Nanobody design against a bacterial VRR-NUC domain-containing protein

The binder covered a surface where strands, loops and a helix of the target, a bacterial VRR-NUC domain-containing protein, came together. All structures and binding changes here were computed by a model, not measured.

Target sequence: MLEKDIEQYLVKRCKALGWLCPKFTSPGRRSVPDRIVIMPDARIAFVELKRGTIKASKAQAYEHDKLRKLGHLVFVIGSCQGVDRFIGEMS

Starting nanobody: QVQLQESGGGLVQAGGSLRLSCAASGSTVSNNLMGWYRQAPGKQREFVAISLGGHTVDAGSVKGRFTISRDNAKNTVYLQMNSLEPEDTAVYYCNVQRLRRNYWGQGTQVTVSA

Here is the predicted structure of the unmutated complex.
Amino acid sequence: MLEKDIEQYLVKRCKALGWLCPKFTSPGRRSVPDRIVIMPDARIAFVELKRGTIKASKAQAYEHDKLRKLGHLVFVIGSCQGVDRFIGEMS
Amino acid sequence: QVQLQESGGGLVQAGGSLRLSCAASGSTVSNNLMGWYRQAPGKQREFVAISLGGHTVDAGSVKGRFTISRDNAKNTVYLQMNSLEPEDTAVYYCNVQRLRRNYWGQGTQVTVSA
Repeated sequence: MLEKDIEQYLVKRCKALGWLCPKFTSPGRRSVPDRIVIMPDARIAFVELKRGTIKASKAQAYEHDKLRKLGHLVFVIGSCQGVDRFIGEMS
Repeated sequence: QVQLQESGGGLVQAGGSLRLSCAASGSTVSNNLMGWYRQAPGKQREFVAISLGGHTVDAGSVKGRFTISRDNAKNTVYLQMNSLEPEDTAVYYCNVQRLRRNYWGQGTQVTVSA
């Protein structure tokens, strides 16, 4: 299963729930999470998509740590089952 | 603790502009996610725009018309609202997300007349 397929599944599941799932990447900044999920009552979570057992790069892990130190939720999701777990945890 | 004070709301004719301000006090919030939400009568509060670390995300309904910006030296976030439509009428709320807590301002009324 390609990373793109997992990302598309996340977007579809969010859309069905009325959650926004825009891209978060910027031309001037690298290694930030792929998506920010915006849920009711201003709840947000950052999501990095990685195929299967692929881990976040060193640069990505550094950026994730910065977000977590600010108190934000950061998820690394590697499967459609992982997307379903994320949705269950946020619901 | 963070306290938020919105200002800049009011009555404006369709096609007009307003700039909302949200001053934060109690803590420096320059590194935190800040945003604007709005609630029209009889509707649920909806996302308008957020800013974090030079990145912004806007709701599709306001894309191209509203711009979120920040002045970290003043600990303040702004919402520039152009080409206003009657459907933009709502109470606008500032939000800061800090250490897993949401802080909200009291809201400022924006009314757009036809």

Numbering ran sequentially along each chain, not by an antibody scheme. At the start, the binder's CDR2 lay over target P22, F24, S26, R29 and F46, its CDR1 met target I44 and H72, and its CDR3 reached target A42, I44, L70 and G71. Framework residues covered target L20, I38 and A42. Each round mutated the best binder so far, called the reference.

In round 1, T to D at position 28, L to F at 52 and H to N at 55 were predicted to strongly disfavor binding. Binder L52 had rested on target F46, and H55 on target F24, S26 and R29, while T28 had no steady partner. The variant could not be placed reliably, so the cause stayed unknown.

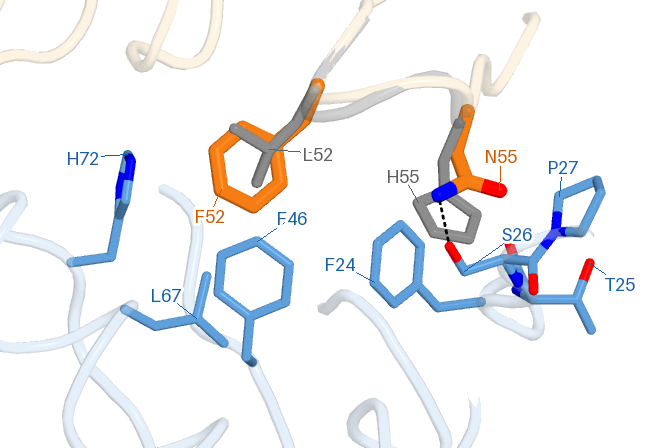
H to N at 55 and L to F at 52 near target F24, T25 and F46, with old side chains gray, new ones orange and target residues blue. These views use one predicted model apiece and draw its polar contacts as dashes; the description keeps to bonds found in a majority of the models.

With G to L at position 53, L to Y at 99 and R to G at 100, binding in round 2 was computed to be stronger. Binder L53 gained a backbone hydrogen bond to target R29. Y99 kept the main-chain bond to target L70 and added packing against it, while G100 gave up most of arginine's contact with target G71. The additions plausibly outweighed that loss, and this variant became the reference.

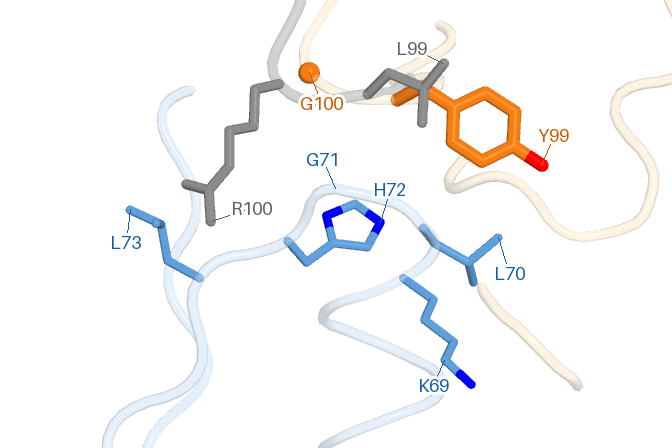
L to Y at 99 and R to G at 100 beside target K69, L70 and G71.

In round 3, L to W at position 53, G to H at 54 and H to W at 55 likely disfavored complex formation. Binder W53 traded its hydrogen bond for packing on target R29, K66, L67 and L70. H54 bonded through its backbone to target S26, and W55 spread to target P33, F46 and L67. Broader contact did not pay, perhaps because the large rings crowded the loop, and the reference stayed.

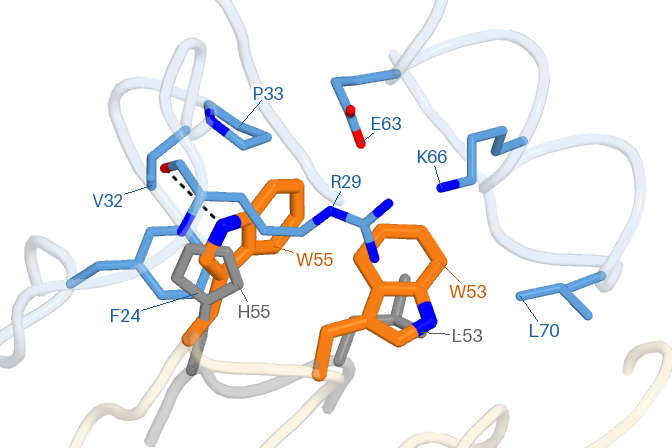
H to W at 55 and L to W at 53 among target F24, R29, K66 and L70.

Round 4 tried L to F at position 53, Y to F at 99 and G to L at 100, which the model found highly unfavorable for binding. Binder F53 lay against target R29, L67 and L70 without the earlier hydrogen bond. F99 behaved like tyrosine, and L100 bonded to the backbone of target G71 and touched L73. The lost bond was one suspect, but the contacts hardly explained so large a drop.

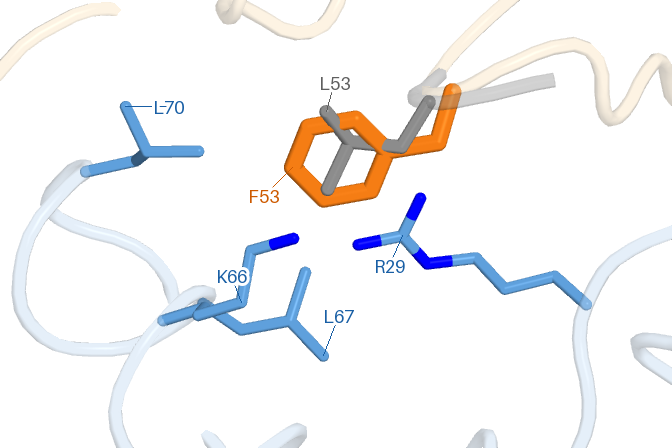
L to F at 53 near target R29, K66, L67 and L70.

With H to M at position 55, V to E at 57 and Y to F at 99, predicted binding in round 5 was much weaker, and no dependable pose emerged. Binder V57 had sat against target P22, F24 and I36. Burying a carboxylate among such nonpolar groups is costly, which made glutamate a plausible, unproven cause.

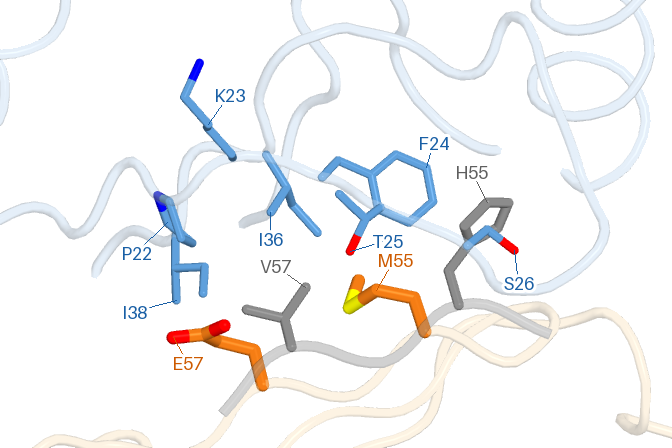
H to M at 55 and V to E at 57 near target P22, F24 and I36.

In round 6, L to I at position 33, H to N at 55 and V to I at 57 likely hindered complex formation severely. Binder I33 added target I44, N55 hydrogen-bonded to the backbone of target T25, and I57 exchanged target F24 for I38. Elsewhere, binder L53 and Y99 lost their backbone bonds to target R29 and L70, suggesting that reasonable local contacts came with a poorer overall fit.

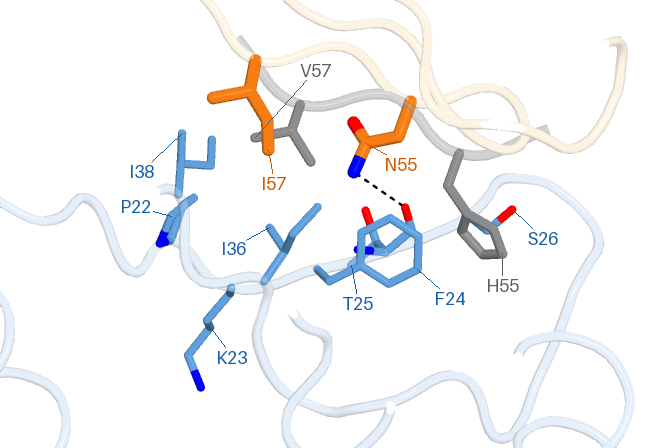
H to N at 55 and V to I at 57 beside target P22, T25, I36 and I38.

In round 7, N to D at position 31, G to R at 54 and G to L at 100 were predicted to work heavily against binding. The original residues had only grazed target L70, S26 and G71, yet the variant found no credible placement. Glycine permits backbone shapes that other residues resist, so losing two may have distorted the loops.

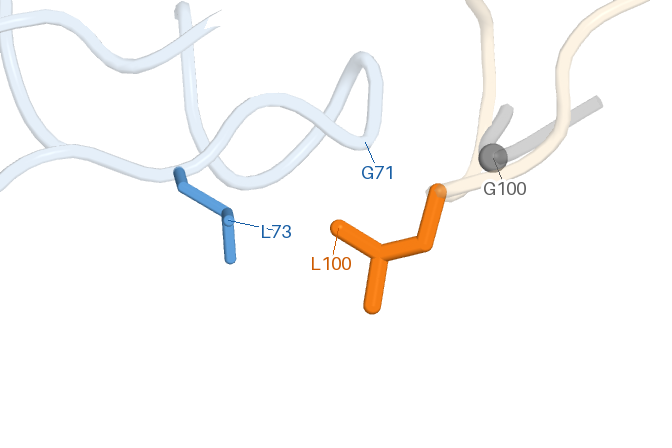
G to L at 100 near target G71 and L73.

With L to I at position 33, G to L at 54 and H to F at 55, modelled binding in round 8 came out far weaker. Binder I33 added target I44 and F46, and L54 met target P27. F55 kept target F24 and gained I36 but left S26, R29 and V32, while binder L53 lost its bond to target R29. Nonpolar gains apparently failed to replace the hold on this polar loop.

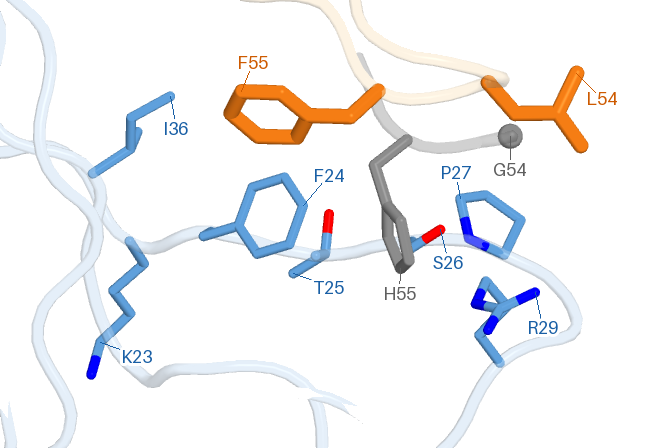
H to F at 55 and G to L at 54 near target F24, P27, R29 and I36.

In round 9, L to A at position 33, Y to G at 99 and G to I at 100 likely impaired complex formation greatly. The binder's position became uncertain. The first two mutations removed side chains that had covered target H72 and L70, a plausible cost, though the third could also have contributed.

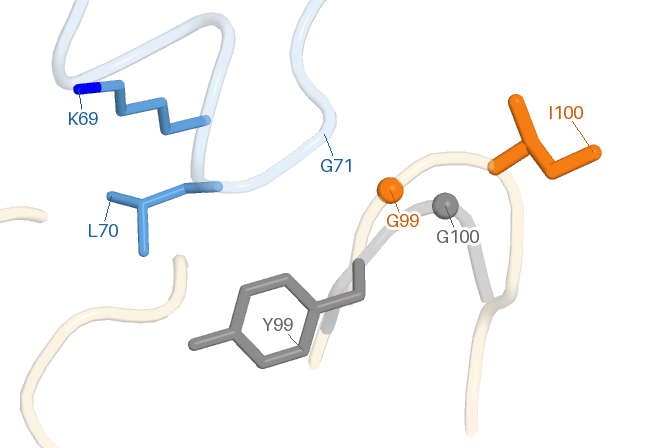
Y to G at 99 and G to I at 100, overlaid on the earlier pose near target K69, L70 and G71.

In round 10, L to F at position 52, T to V at 56 and Y to V at 99 had a roughly neutral predicted influence on binding. Binder F52 extended leucine's contacts with target F46 and L67 to F24, L70 and H72. V56 had no steady partner, and V99 kept the main-chain bond to target L70 but lost the packing. Gain and loss may have cancelled, and the round 2 design remained the reference.

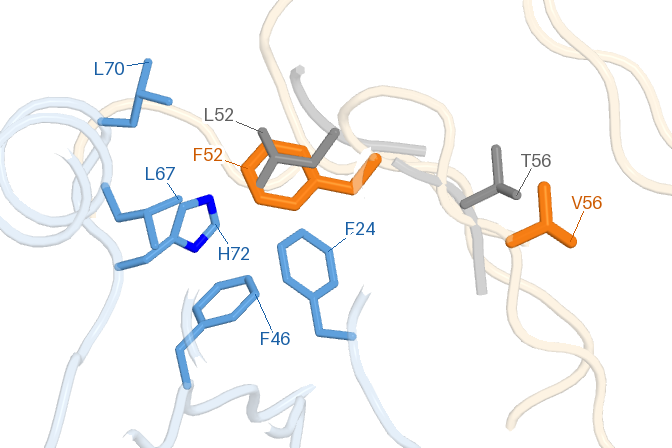
L to F at 52 and T to V at 56 with target F24, F46, L67, L70 and H72.

With L to I at position 33, L to F at 52 and H to N at 55, computed binding in round 11 was stronger. Binder I33 added target I44 and F46, and F52 lay against target F24, F46 and L67. N55 left target S26, R29 and V32 but hydrogen-bonded to T25 and its backbone, as suits a small amide. Binder L53 moved its backbone bond to target S26, and I50 reached target I38. Each mutation had appeared in an unsuccessful set, so the combination seemed to matter. This became the reference.

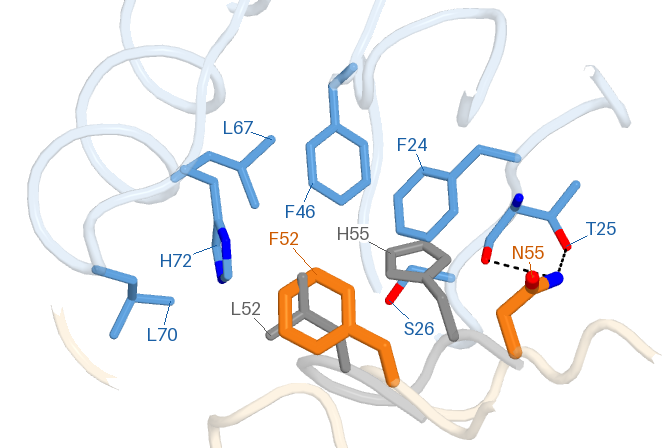
H to N at 55 and L to F at 52 beside target F24, T25, F46 and L67.

In round 12, Q to K at position 97, G to Y at 100 and N to F at 102 likely disfavored the complex by a wide margin. No trustworthy pose was found. Binder Q97 had hydrogen-bonded to the backbone of target A42, which lysine might not reproduce, and the rings added bulk where contact had been faint.

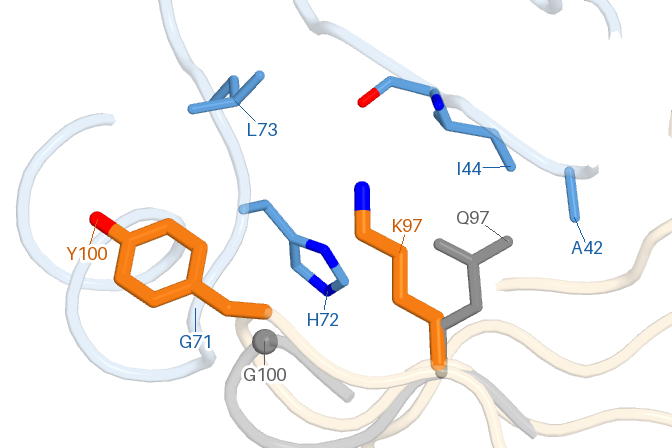
Q to K at 97 and G to Y at 100, overlaid on the earlier pose near target A42, I44 and G71.

In round 13, G to D at position 54, V to I at 57 and Y to N at 99 were predicted to disfavor binding sharply. Binder D54 met target P27 and I57 added target I36. However, N99 kept only the main-chain bond to target L70, losing tyrosine's packing on K69 and L70. Binder I50 also left target I38, and N55 lost a bond to target T25. These losses probably dominated.

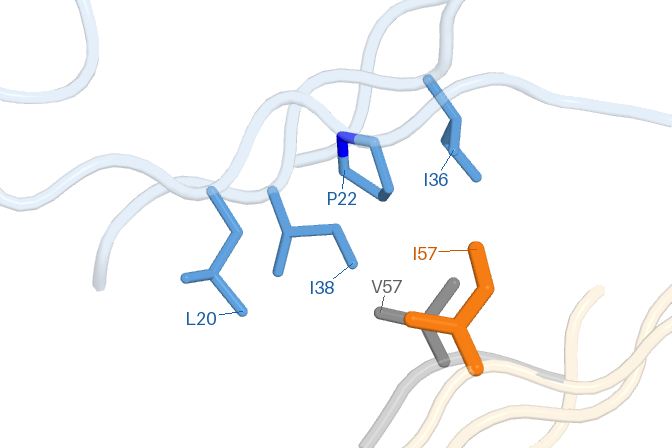
V to I at 57 among target L20, P22, I36 and I38.

With L to K at position 53, G to E at 54 and G to A at 100, expected binding in round 14 was much weaker, with no convincing pose. Binder L53 had bonded to target S26 and leaned on R29. Lysine there might be repelled by that arginine, but two glycines were replaced as well.

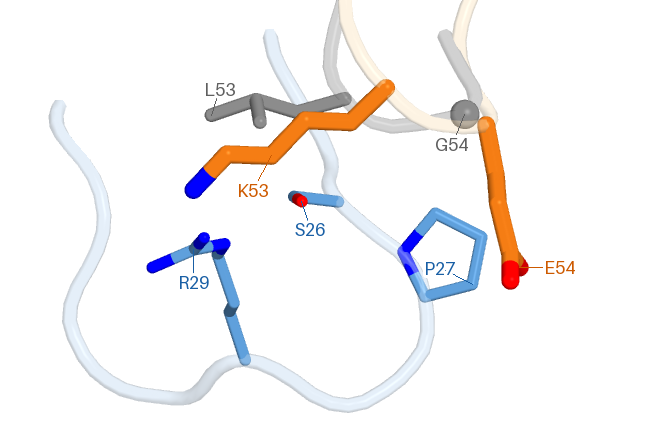
L to K at 53 and G to E at 54, overlaid on the earlier pose near target S26, P27 and R29.

In round 15, I to L at position 33, V to I at 57 and D to Y at 58 likely favored complex formation. Binder L33 kept target I44 and H72 but released F46, I57 exchanged target I38 for I36, and Y58, like aspartate, only brushed target L20. Meanwhile binder F52 gained target L70 and H72, and L53 gained target F24. Better seating of CDR2 may explain the benefit, and this became the reference.

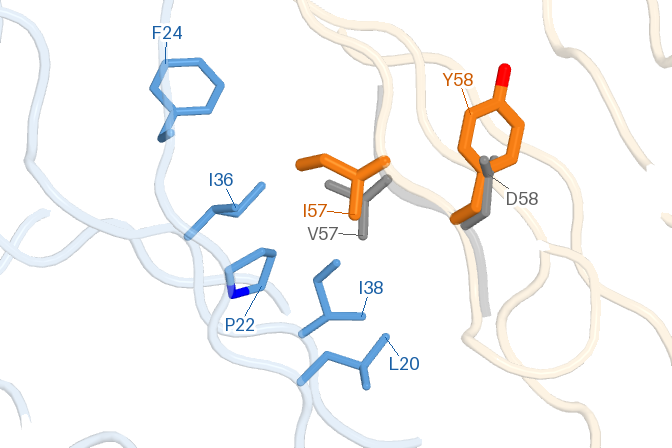
V to I at 57 and D to Y at 58 near target L20, P22 and I36.

In round 16, N to I at position 32, I to H at 50 and G to F at 54 were modelled as very unfavorable for binding. The variant could not be docked with confidence. Binder N32 and G54 had scarcely met the target, whereas I50 lay on target I38, where a polar ring may have fitted poorly.

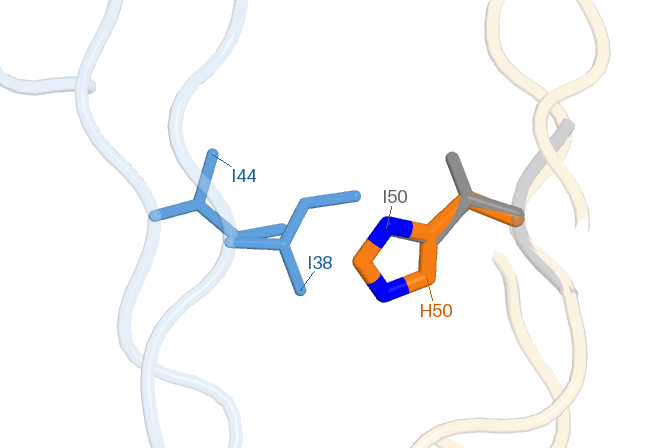
I to H at 50, overlaid on the earlier pose near target I38 and I44.

With L to F at position 33, N to T at 55 and A to V at 59, predicted binding in round 17 fell steeply. Binder F33 added target I36 and F46, but I50 lost target I38. T55 bonded to the backbone of target T25 without asparagine's packing on that residue, and V59 had no lasting contact. The larger ring may have displaced neighboring contacts.

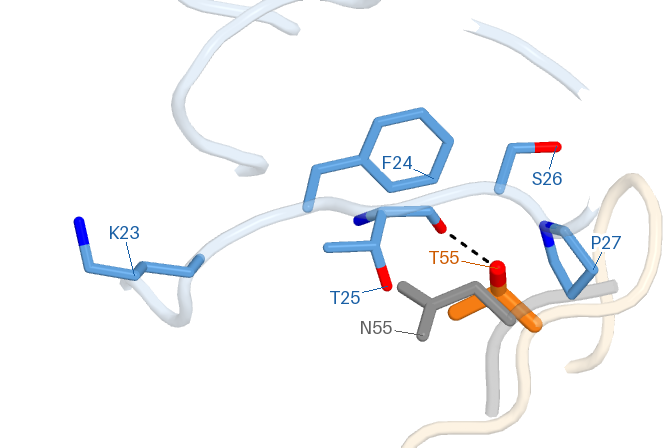
N to T at 55 beside target F24, T25 and S26.

In round 18, N to F at positions 31 and 32 and I to W at 50 likely set complex formation far back. No reliable pose remained. Both asparagines had merely skimmed target L70, and tryptophan may have been too large for isoleucine's place against target I38.

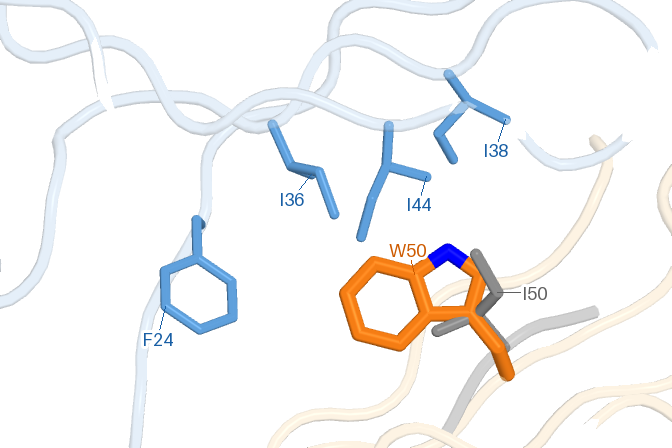
I to W at 50 near target F24, I36, I38 and I44.

In round 19, F to V at position 52, Y to R at 58 and Y to S at 99 were predicted to disfavor binding greatly. Binder V52 kept target F24 and F46 but no longer reached L67, L70 or H72. S99 retained only the main-chain bond to target L70, and R58 had no steady partner. Shrinking both aromatic residues probably left the target's helix underpacked.

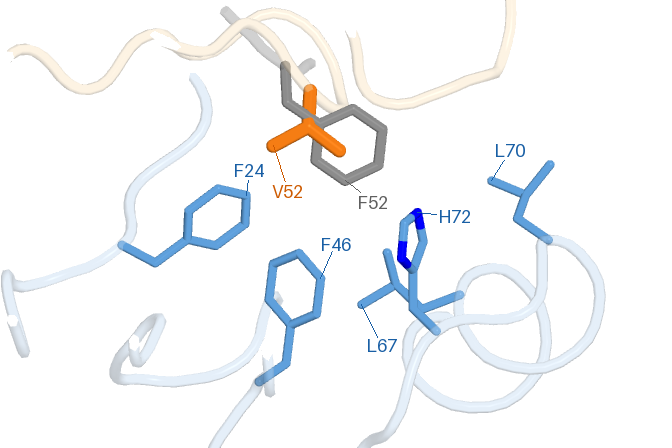
F to V at 52 among target F24, F46, L67, L70 and H72.

The round 15 design was the best overall, with a confidently modelled interface and far stronger predicted binding than the start. It carried F52, L53, N55, I57, Y58, Y99 and G100.

Final nanobody: QVQLQESGGGLVQAGGSLRLSCAASGSTVSNNLMGWYRQAPGKQREFVAISFLGNTIYAGSVKGRFTISRDNAKNTVYLQMNSLEPEDTAVYYCNVQRYGRNYWGQGTQVTVSA

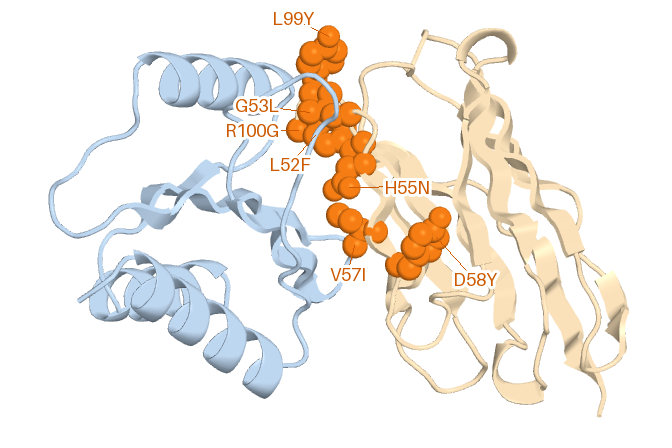
The final complex, with the target pale blue, the binder pale orange and side chains differing from the start as orange spheres.

Because mutations came in groups, the lessons remained inferences. The predictions favored an aromatic residue at binder position 52, spanning target F24, F46, L67, L70 and H72, with aliphatic residues at 33, 50 and 57 covering target I44, I38, P22 and I36. They favored leucine at 53 and asparagine at 55, hydrogen-bonded to target S26 and T25, and tyrosine at 99, combining packing with a main-chain bond to target L70. Binder Q97, Y37 and W104 stayed on target A42, and F47 on target L20 and I38.

The predictions argued against replacing the binder's glycines at 54 and 100, putting rings at 33, 50, 53 or in place of asparagine at 55, adding charge at 53 or 57, and shrinking 52 and 99 together. They favored close nonpolar packing bordered by hydrogen bonds over added bulk alone.